The target is a (2Fe-2S) ferredoxin domain-containing protein from Bacillales.

Target sequence: MDLEGRSDHFLMCHGKSCTRKGAEAVTNVIRETLAERDPAKTVHTTKTWCNGQCKHGPIVILYPKGTWYRSLTPILAKQLVLATLQQQPFFNHRFYRYTKGRFQKENDPKEG

Starting nanobody, numbered sequentially along the chain: EVQLVESGGGLVQAGGSLRLSCVASGIGANLDAMAWYRQPPGNERDWVATILGDKTYYADSVKGRFTVSRDNAKNTLYLQMNSLEPEDTATYYCWDEINNIWGQGTLVTVSS

Computed backbone of the complex, before any changes:
Amino acid sequence: MDLEGRSDHFLMCHGKSCTRKGAEAVTNVIRETLAERDPAKTVHTTKTWCNGQCKHGPIVILYPKGTWYRSLTPILAKQLVLATLQQQPFFNHRFYRYTKGRFQKENDPKEG
Amino acid sequence: EVQLVESGGGLVQAGGSLRLSCVASGIGANLDAMAWYRQPPGNERDWVATILGDKTYYADSVKGRFTVSRDNAKNTLYLQMNSLEPEDTATYYCWDEINNIWGQGTLVTVSS
């Protein structure tokens, strides 16, 4: 796997609590959408262990931006992938952003 | 208002089969993004299966034994459960992702 051709990386939590909440469905939708829409393979995906936010699962982190998404569903996961491939921000269920060397909890997206 | 009603639960011996039904009703009822969850006694709800459009996804513990399907003419989601094991004992719920509505559940008890 060569990271130089990648622009984005989804880190998908598969800790026990996230798995119970349906993380596998979220992961499968992300990977299938990428297989259909990202033939150049610009987006990488990795299943990870618990990240400390399992109460809010399923959790997906968009690296290297450092954006965390909570409580993802299959529909939201597909929308997140499509926005990422278009280099557009995705606001629904965004939980944290990383800016200027810090994580900041998300305010109401329309108040931004 | 969308409503979901599960049925088909009951007592069955290990190795047996059951078919659960989830009938959706009300204006806006749509079976495009649906899931089955189950809650074993004394535990949290666990994801079982998801149907999104023409795609289906299964938890590892039920893959190969359970099949989710729908009949749009009857507004009904099904869960065919084969090769049942005592560990499948739970209250089974259907969930409508689009409307964020849960059914009230149907109890499945698998005895040895």
């Amino acid at each position: 796997m060569d990271l130089e051709g990648r622009s984005d990386h989804f880190l998908m939590c598969h800790g026990k609590s996230c798995t119970r909440k349906g993380a596998e469905a979220v992961t499968n939708v992300i990977r299938e959408t990428l297989a259909e829409r990202d033939p150049a393979k610009t987006v990488h995906t990795t299943k990870t262990w618990c990240n400390g936010q399992c109460k809010h699962g399923p959790i997906v982190i968009l690296y290297p931006k450092g954006t965390w998404y909570r409580s993802l569903t299959p529909i939201l996961a597909k929308q997140l992938v499509l926005a990422t491939l278009q280099q557009q921000p995705f606001f629904n269920h965004r939980f944290y952003r990383y800016t200027k060397g810090r994580f900041q909890k998300e305010n109401d997206p329309k108040e931004g | 208002e969308v409503q979901l009603v599960e049925s088909g639960g009951g007592l069955v011996q290990a190795g047996g089969s059951l078919r659960l039904s989830c009938v959706a009703s009300g204006i806006g009822a749509n079976l495009d993004a649906m899931a089955w969850y189950r809650q074993p006694p004394g535990n949290e709800r666990d994801w079982v299966a998801t149907i999104l459009g023409d795609k289906t996804y299964y938890a590892d513990s039920v893959k190969g034994r359970f099949t989710v399907s729908r009949d749009n003419a009857k507004n009904t989601l099904y869960l065919q459960m084969n090769s049942l094991e005592p560990e499948d004992t739970a209250t089974y719920y259907c969930w409508d992702e689009i409307n964020n509505i849960w059914g009230q559940g149907t109890l499945v008890t698998v005895s040895s």

All structures and changes in binding described here are computed predictions, and none has been measured.

The first round combines p.Tyr57Val in the binder's CDR2 with p.Trp95Thr and p.Glu97Tyr in CDR3, and the result is a large predicted loss. In the starting design, Tyr57 lies against target Ala25, Asn28, Val29 and Glu32, hydrogen bonding to the last. Trp95 rests on target Thr73, while Glu97 hydrogen bonds to Thr73 and the backbone of Ile75. The variant cannot be placed reliably on the target, and the blame cannot be assigned to any one substitution.

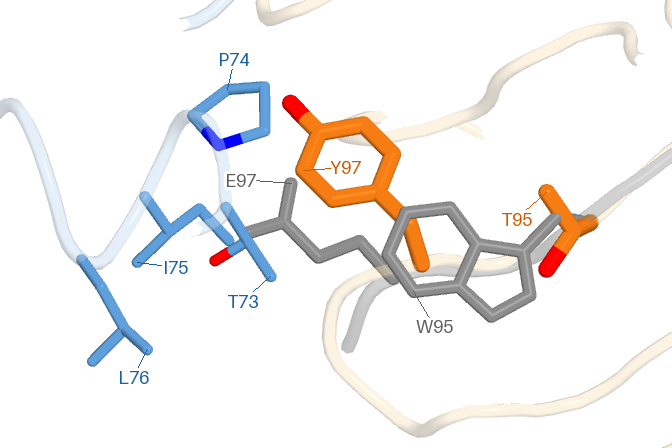
Substitutions p.Glu97Tyr and p.Trp95Thr overlaid on the earlier pose near target Thr73, Pro74 and Ile75, with old side chains gray, new ones orange and target residues blue. The close-ups each come from a single predicted structure, whose polar contacts are dashed; some don't hold up in repeat predictions, and the text doesn't count them.

Round 2 makes p.Leu52Arg in CDR2 of the starting design, and predicted affinity is much lower. Leu52 sits against target Pro74, whereas the arginine variant has no dependable binding mode. A long, charged side chain is probably a poor partner for the nonpolar proline ring.

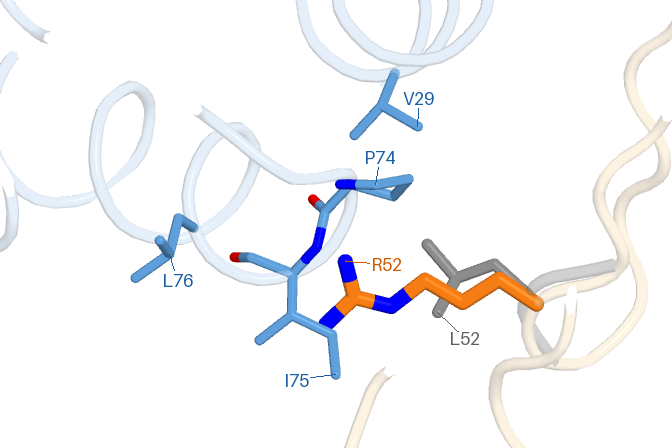
Substitution p.Leu52Arg overlaid on the earlier pose, with target Val29, Pro74, Ile75 and Leu76.

In round 3, p.Lys55Leu, also in CDR2, is predicted to impair binding severely. Lys55 forms a salt bridge with target Glu36, which leucine cannot do. Losing that charge pair may be the cause, although the modelled complex is too uncertain to show it.

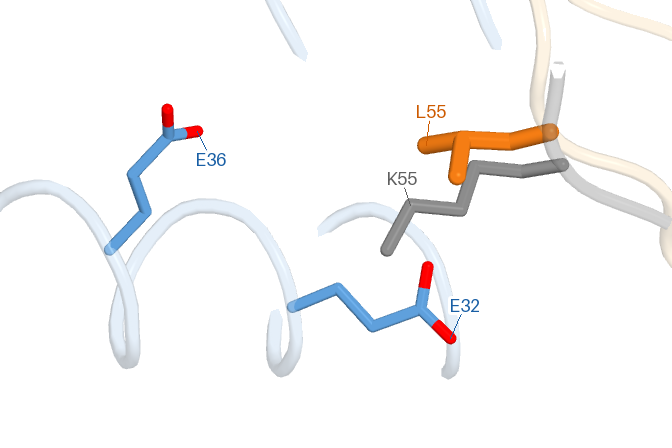
Substitution p.Lys55Leu beside target Glu32 and Glu36.

Round 4 tests p.Tyr57Glu, which is predicted to be strongly deleterious. The ring that covers the target helix from Ala25 to Glu32 is gone, and no credible complex emerges. Glutamate offers less surface for packing and would bring a negative charge close to target Glu32, so the two effects may add up.

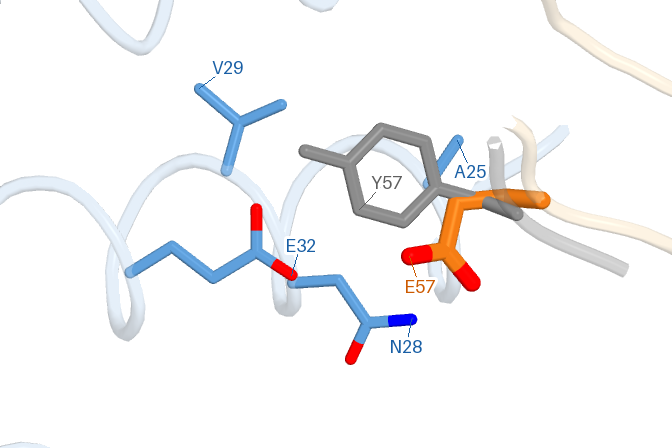
Substitution p.Tyr57Glu with target Ala25, Asn28, Val29 and Glu32.

Round 5 shortens an acidic side chain in CDR3 with p.Glu97Asp, and predicted affinity is higher. Asp97 keeps the hydrogen bonds to target Thr73 and the Ile75 backbone and still touches Ile75, though it gives up the packing on Thr73 and Pro74. Ile75 lies near the start of a helix, where free backbone NH groups typically welcome a carboxylate. Aspartate may make these bonds with less flexibility to lose. This variant becomes the best design so far.

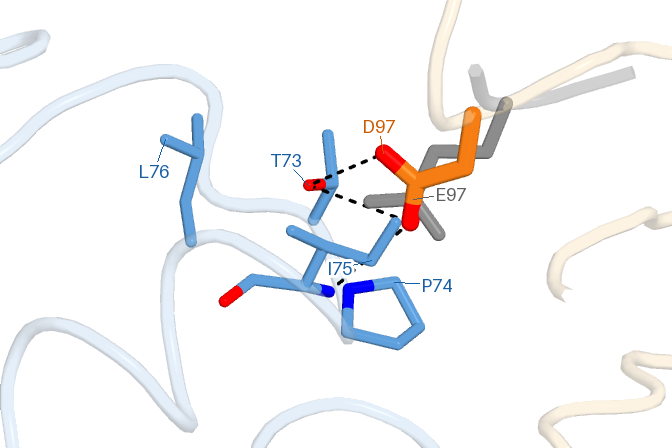
Substitution p.Glu97Asp with target Thr73, Pro74, Ile75 and Leu76.

With p.Tyr57Phe, round 6 is far inferior by the score to the Asp97 design. The ring still lies on target Asn28, Val29 and Glu32, but the hydrogen bond to Glu32 and the contact with Ala25 disappear. Since the two side chains differ only by a hydroxyl, that group and its bond to the target's carboxylate appear to matter greatly.

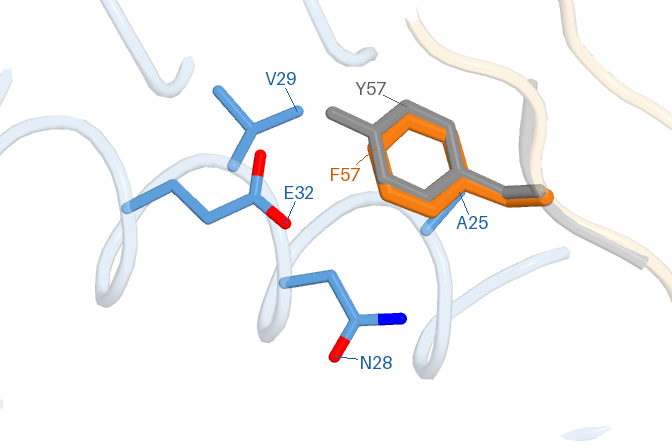
Substitution p.Tyr57Phe with target Ala25, Asn28, Val29 and Glu32.

Round 7 introduces p.Ala33Ser in CDR1, which is predicted to be neutral. Serine rests on target Ile75 as alanine does, and binder Trp95 picks up a contact with target Pro74. The added hydroxyl seems to fit without contributing much, and the best design so far keeps Ala33.

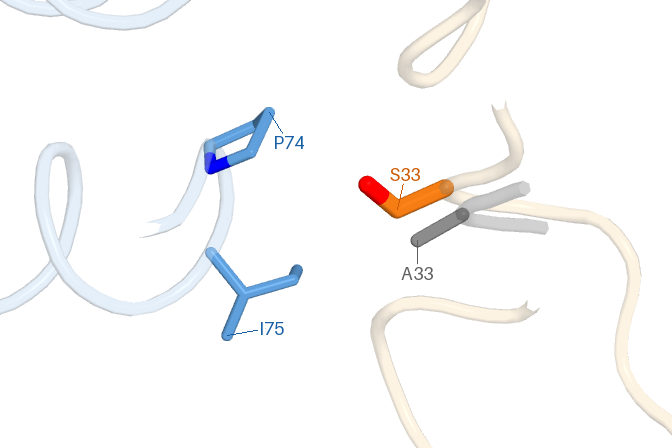
Substitution p.Ala33Ser next to target Pro74 and Ile75.

In round 8, p.Thr50Phe in CDR2 brings a large predicted loss. Thr50 only grazes target Ala25 and Pro74. Phenylalanine packs against Pro74, and binder Glu44 gains a salt bridge to target Lys21, but Trp47 loses its packing on target Glu24 and Tyr57 its packing on target Glu32. The bulky ring may wedge its neighbors away from the helix, at a cost the new contacts do not repay.

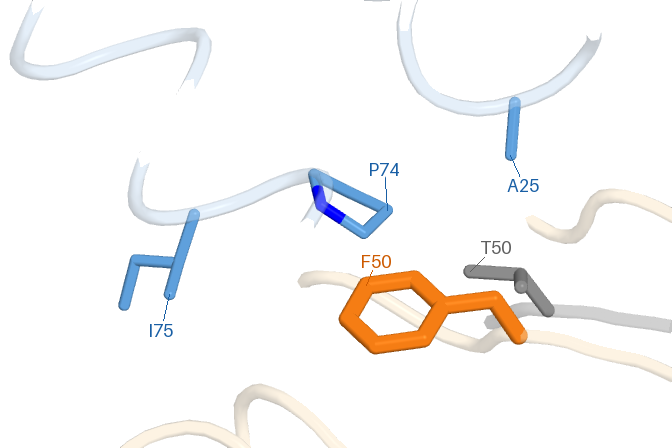
Substitution p.Thr50Phe with target Ala25, Pro74 and Ile75.

Round 9 joins p.Asp32Tyr and p.Ala33Ser in CDR1 with p.Ile98Leu in CDR3, and together they are predicted to improve binding. Binder Asp32 has no stable contact, while its tyrosine replacement brushes target Ile75 and Lys78. Positions 33 and 98 touch Ile75 both before and after, and Trp95 again gains Pro74. Because Ser33 alone makes no appreciable difference, the gain presumably involves Tyr32, Leu98 or the combination, but these small contact changes do not settle it. All three substitutions are carried forward with Asp97.

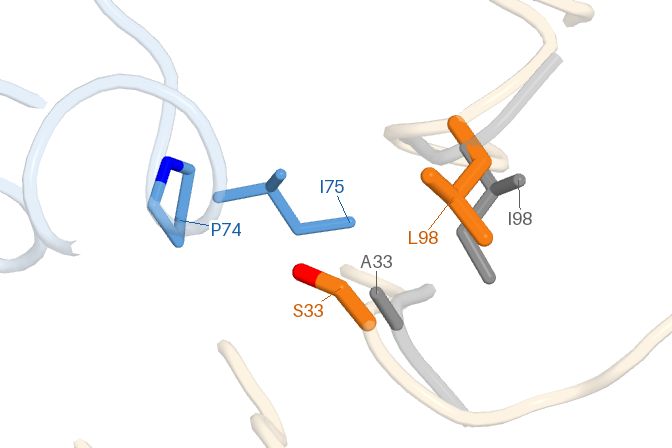
Substitutions p.Ala33Ser and p.Ile98Leu beside target Pro74 and Ile75.

Round 10 applies p.Ser33Thr, p.Thr50Leu and p.Asp97Tyr to this design, and predicted affinity falls sharply. Beforehand, Ser33 touches target Ile75, Thr50 now packs against Ala25 and Pro74, and Asp97 supplies its hydrogen bonds. Afterward, the binder's placement is unresolved. Crowding and loss of the carboxylate are both plausible causes, and this round cannot separate them.

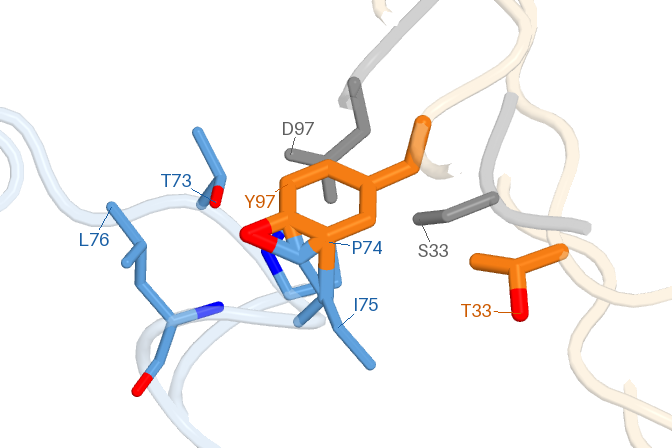
Substitutions p.Asp97Tyr and p.Ser33Thr with target Thr73, Pro74, Ile75 and Leu76.

In round 11, p.Asp97Gln alone is predicted to be highly deleterious. The hydrogen bonds to target Thr73 and the Ile75 backbone give way to a complex that cannot be modelled with confidence. Glutamine is about as long as the glutamate that makes these bonds in the starting design, so the missing negative charge is a likelier explanation than length.

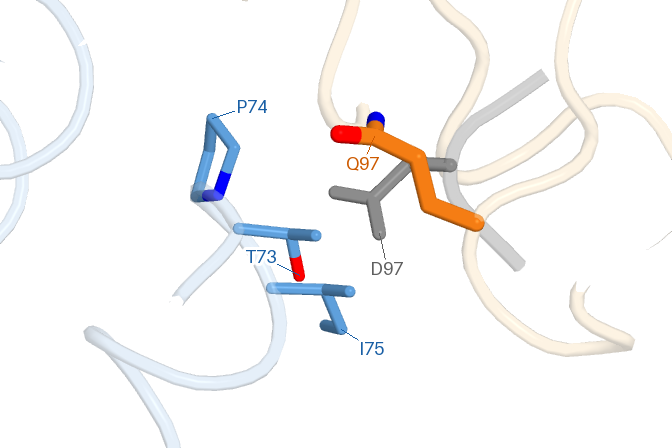
Substitution p.Asp97Gln with target Thr73, Pro74 and Ile75.

Round 12 combines p.Ser33Asn, p.Thr50Ile and p.Lys55Arg, giving a variant far inferior by the score. The first two enlarge residues that already meet target Ile75, Ala25 and Pro74. The third preserves the charge of Lys55, which in the best design so far only skims target Glu32 and Glu36. With no trustworthy structure for the variant, the individual effects remain unknown.

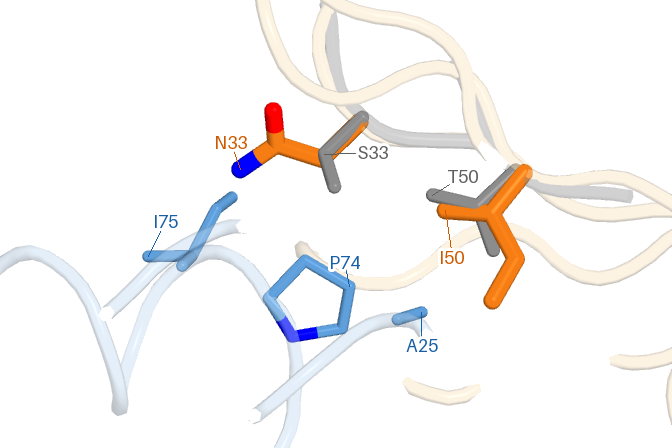
Substitutions p.Thr50Ile and p.Ser33Asn overlaid on the earlier pose, with target Ala25, Pro74 and Ile75.

Round 13 returns to p.Leu52Arg in the current background, and it is again predicted to impair binding heavily. Leu52 here leans on target Val29, and arginine once more leaves the binding mode undefined. The surroundings are largely nonpolar, and nearby target Lys78 could also repel a positive charge.

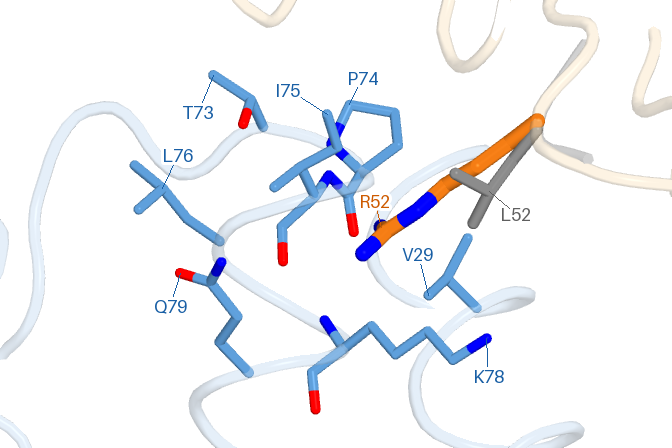
Substitution p.Leu52Arg overlaid on the earlier pose, with target residues including Val29, Pro74, Ile75 and Lys78.

Round 14 brings together p.Ser33Asp, p.Leu52Tyr and p.Tyr57Ser, for a steep predicted loss. The original residues contact target Ile75, Val29 and the Asn28 to Glu32 stretch, respectively, and the variant finds no convincing fit. Removing the Tyr57 ring and placing a charge against Ile75 could each be costly, so little can be concluded about tyrosine at 52.

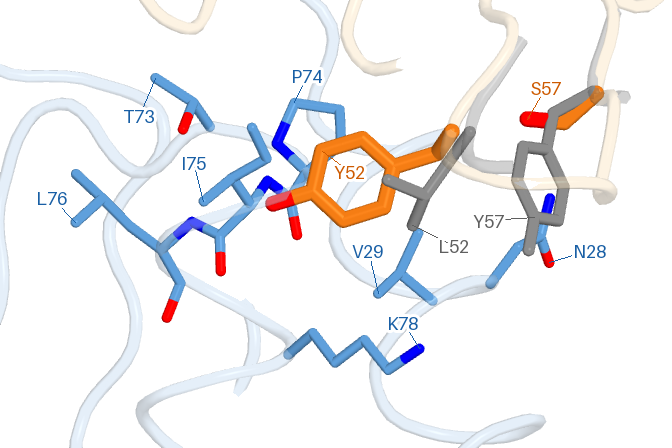
Substitutions p.Tyr57Ser and p.Leu52Tyr overlaid on the earlier pose, with target residues including Asn28, Val29, Pro74 and Lys78.

Round 15 isolates p.Ser33Asn, and predicted affinity is far lower. Serine fits against target Ile75, but with asparagine the complex becomes uncertain. Given that alanine and serine are both accommodated, the amide is probably too large or too polar for this spot. This substitution could by itself account for the result of round 12.

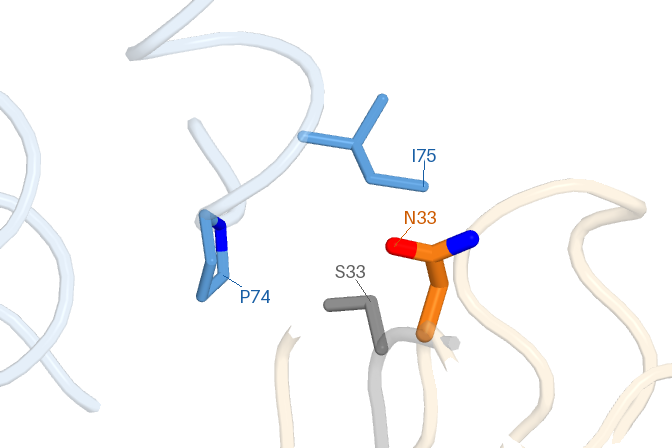
Substitution p.Ser33Asn next to target Pro74 and Ile75.

In round 16, p.Thr56Ile and p.Tyr58Leu in CDR2 accompany p.Asp97Gln, and the set is predicted to be strongly deleterious. Neither Thr56 nor Tyr58 has a lasting contact with the target, whereas Asp97 bonds to Thr73 and Ile75. The variant has no reliable docked structure, just as with Gln97 alone, so the CDR2 substitutions evidently do not compensate for it.

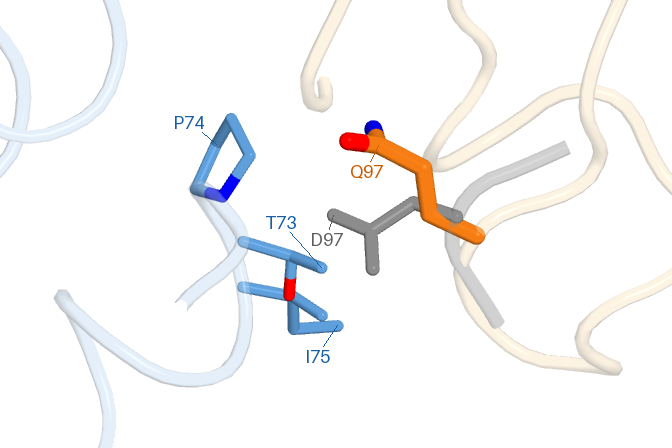
Substitution p.Asp97Gln with target Thr73, Pro74 and Ile75.

Round 17 makes p.Leu52Phe, which is predicted to be beneficial. Where leucine reaches only target Val29, phenylalanine contacts Val29, Pro74, Ile75 and Lys78, although binder Thr50 loses its packing on Pro74. The broad, uncharged ring appears to bridge nonpolar surfaces on two target helices, and the substitution is kept.

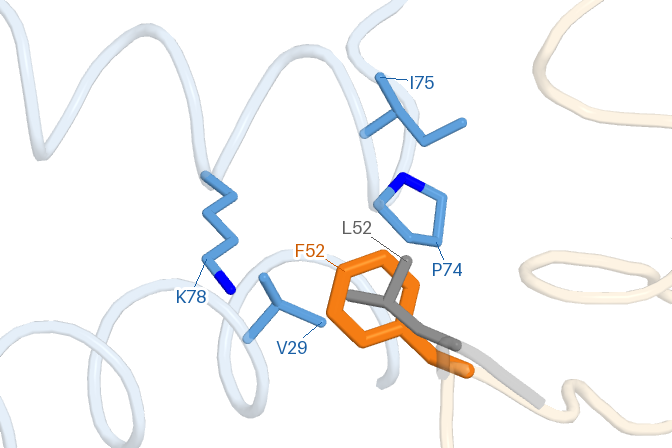
Substitution p.Leu52Phe with target Val29, Pro74, Ile75 and Lys78.

This variant is the best overall, carrying p.Asp32Tyr, p.Ala33Ser, p.Leu52Phe, p.Glu97Asp and p.Ile98Leu. It is far superior by the score to the starting design, and its interface is predicted with confidence.

Final sequence: EVQLVESGGGLVQAGGSLRLSCVASGIGANLYSMAWYRQPPGNERDWVATIFGDKTYYADSVKGRFTVSRDNAKNTLYLQMNSLEPEDTATYYCWDDLNNIWGQGTLVTVSS

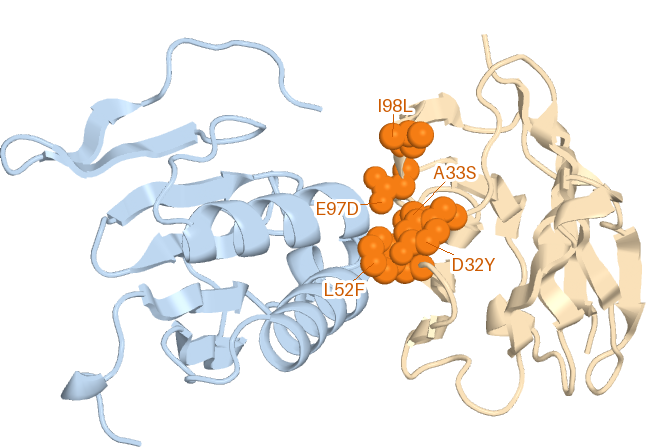
The final complex, with the target pale blue, the binder pale orange and side chains that differ from the start as orange spheres.

For this target, the predictions favor two polar anchors with nonpolar packing between them. One is a carboxylate at binder position 97, preferably aspartate, bonded to target Thr73 and the Ile75 backbone. The other is Tyr57, with its ring along the target helix and its hydroxyl bonded to Glu32. Phenylalanine is the preferred residue at 52, spanning target Val29, Pro74, Ile75 and Lys78. Position 33 suits alanine or serine against Ile75, and position 50 is best left as threonine. Trp95 and Leu98 complete the packing around target Thr73 to Ile75, though neither is tested alone.

The binder's framework also contributes, through residues that are never varied. Asp46 pairs with target Arg20, Tyr37 bonds to the backbone of Lys21, and Trp47 makes a backbone hydrogen bond to Arg20 while covering Gly22, Glu24 and Ala25.

The predictions disfavor losing the charge at 97, replacing Tyr57 even with phenylalanine, and introducing arginine at 52, asparagine at 33 or a bulky ring at 50. They also argue against leucine at 55, although the salt bridge from Lys55 to target Glu36 does not persist in the final model.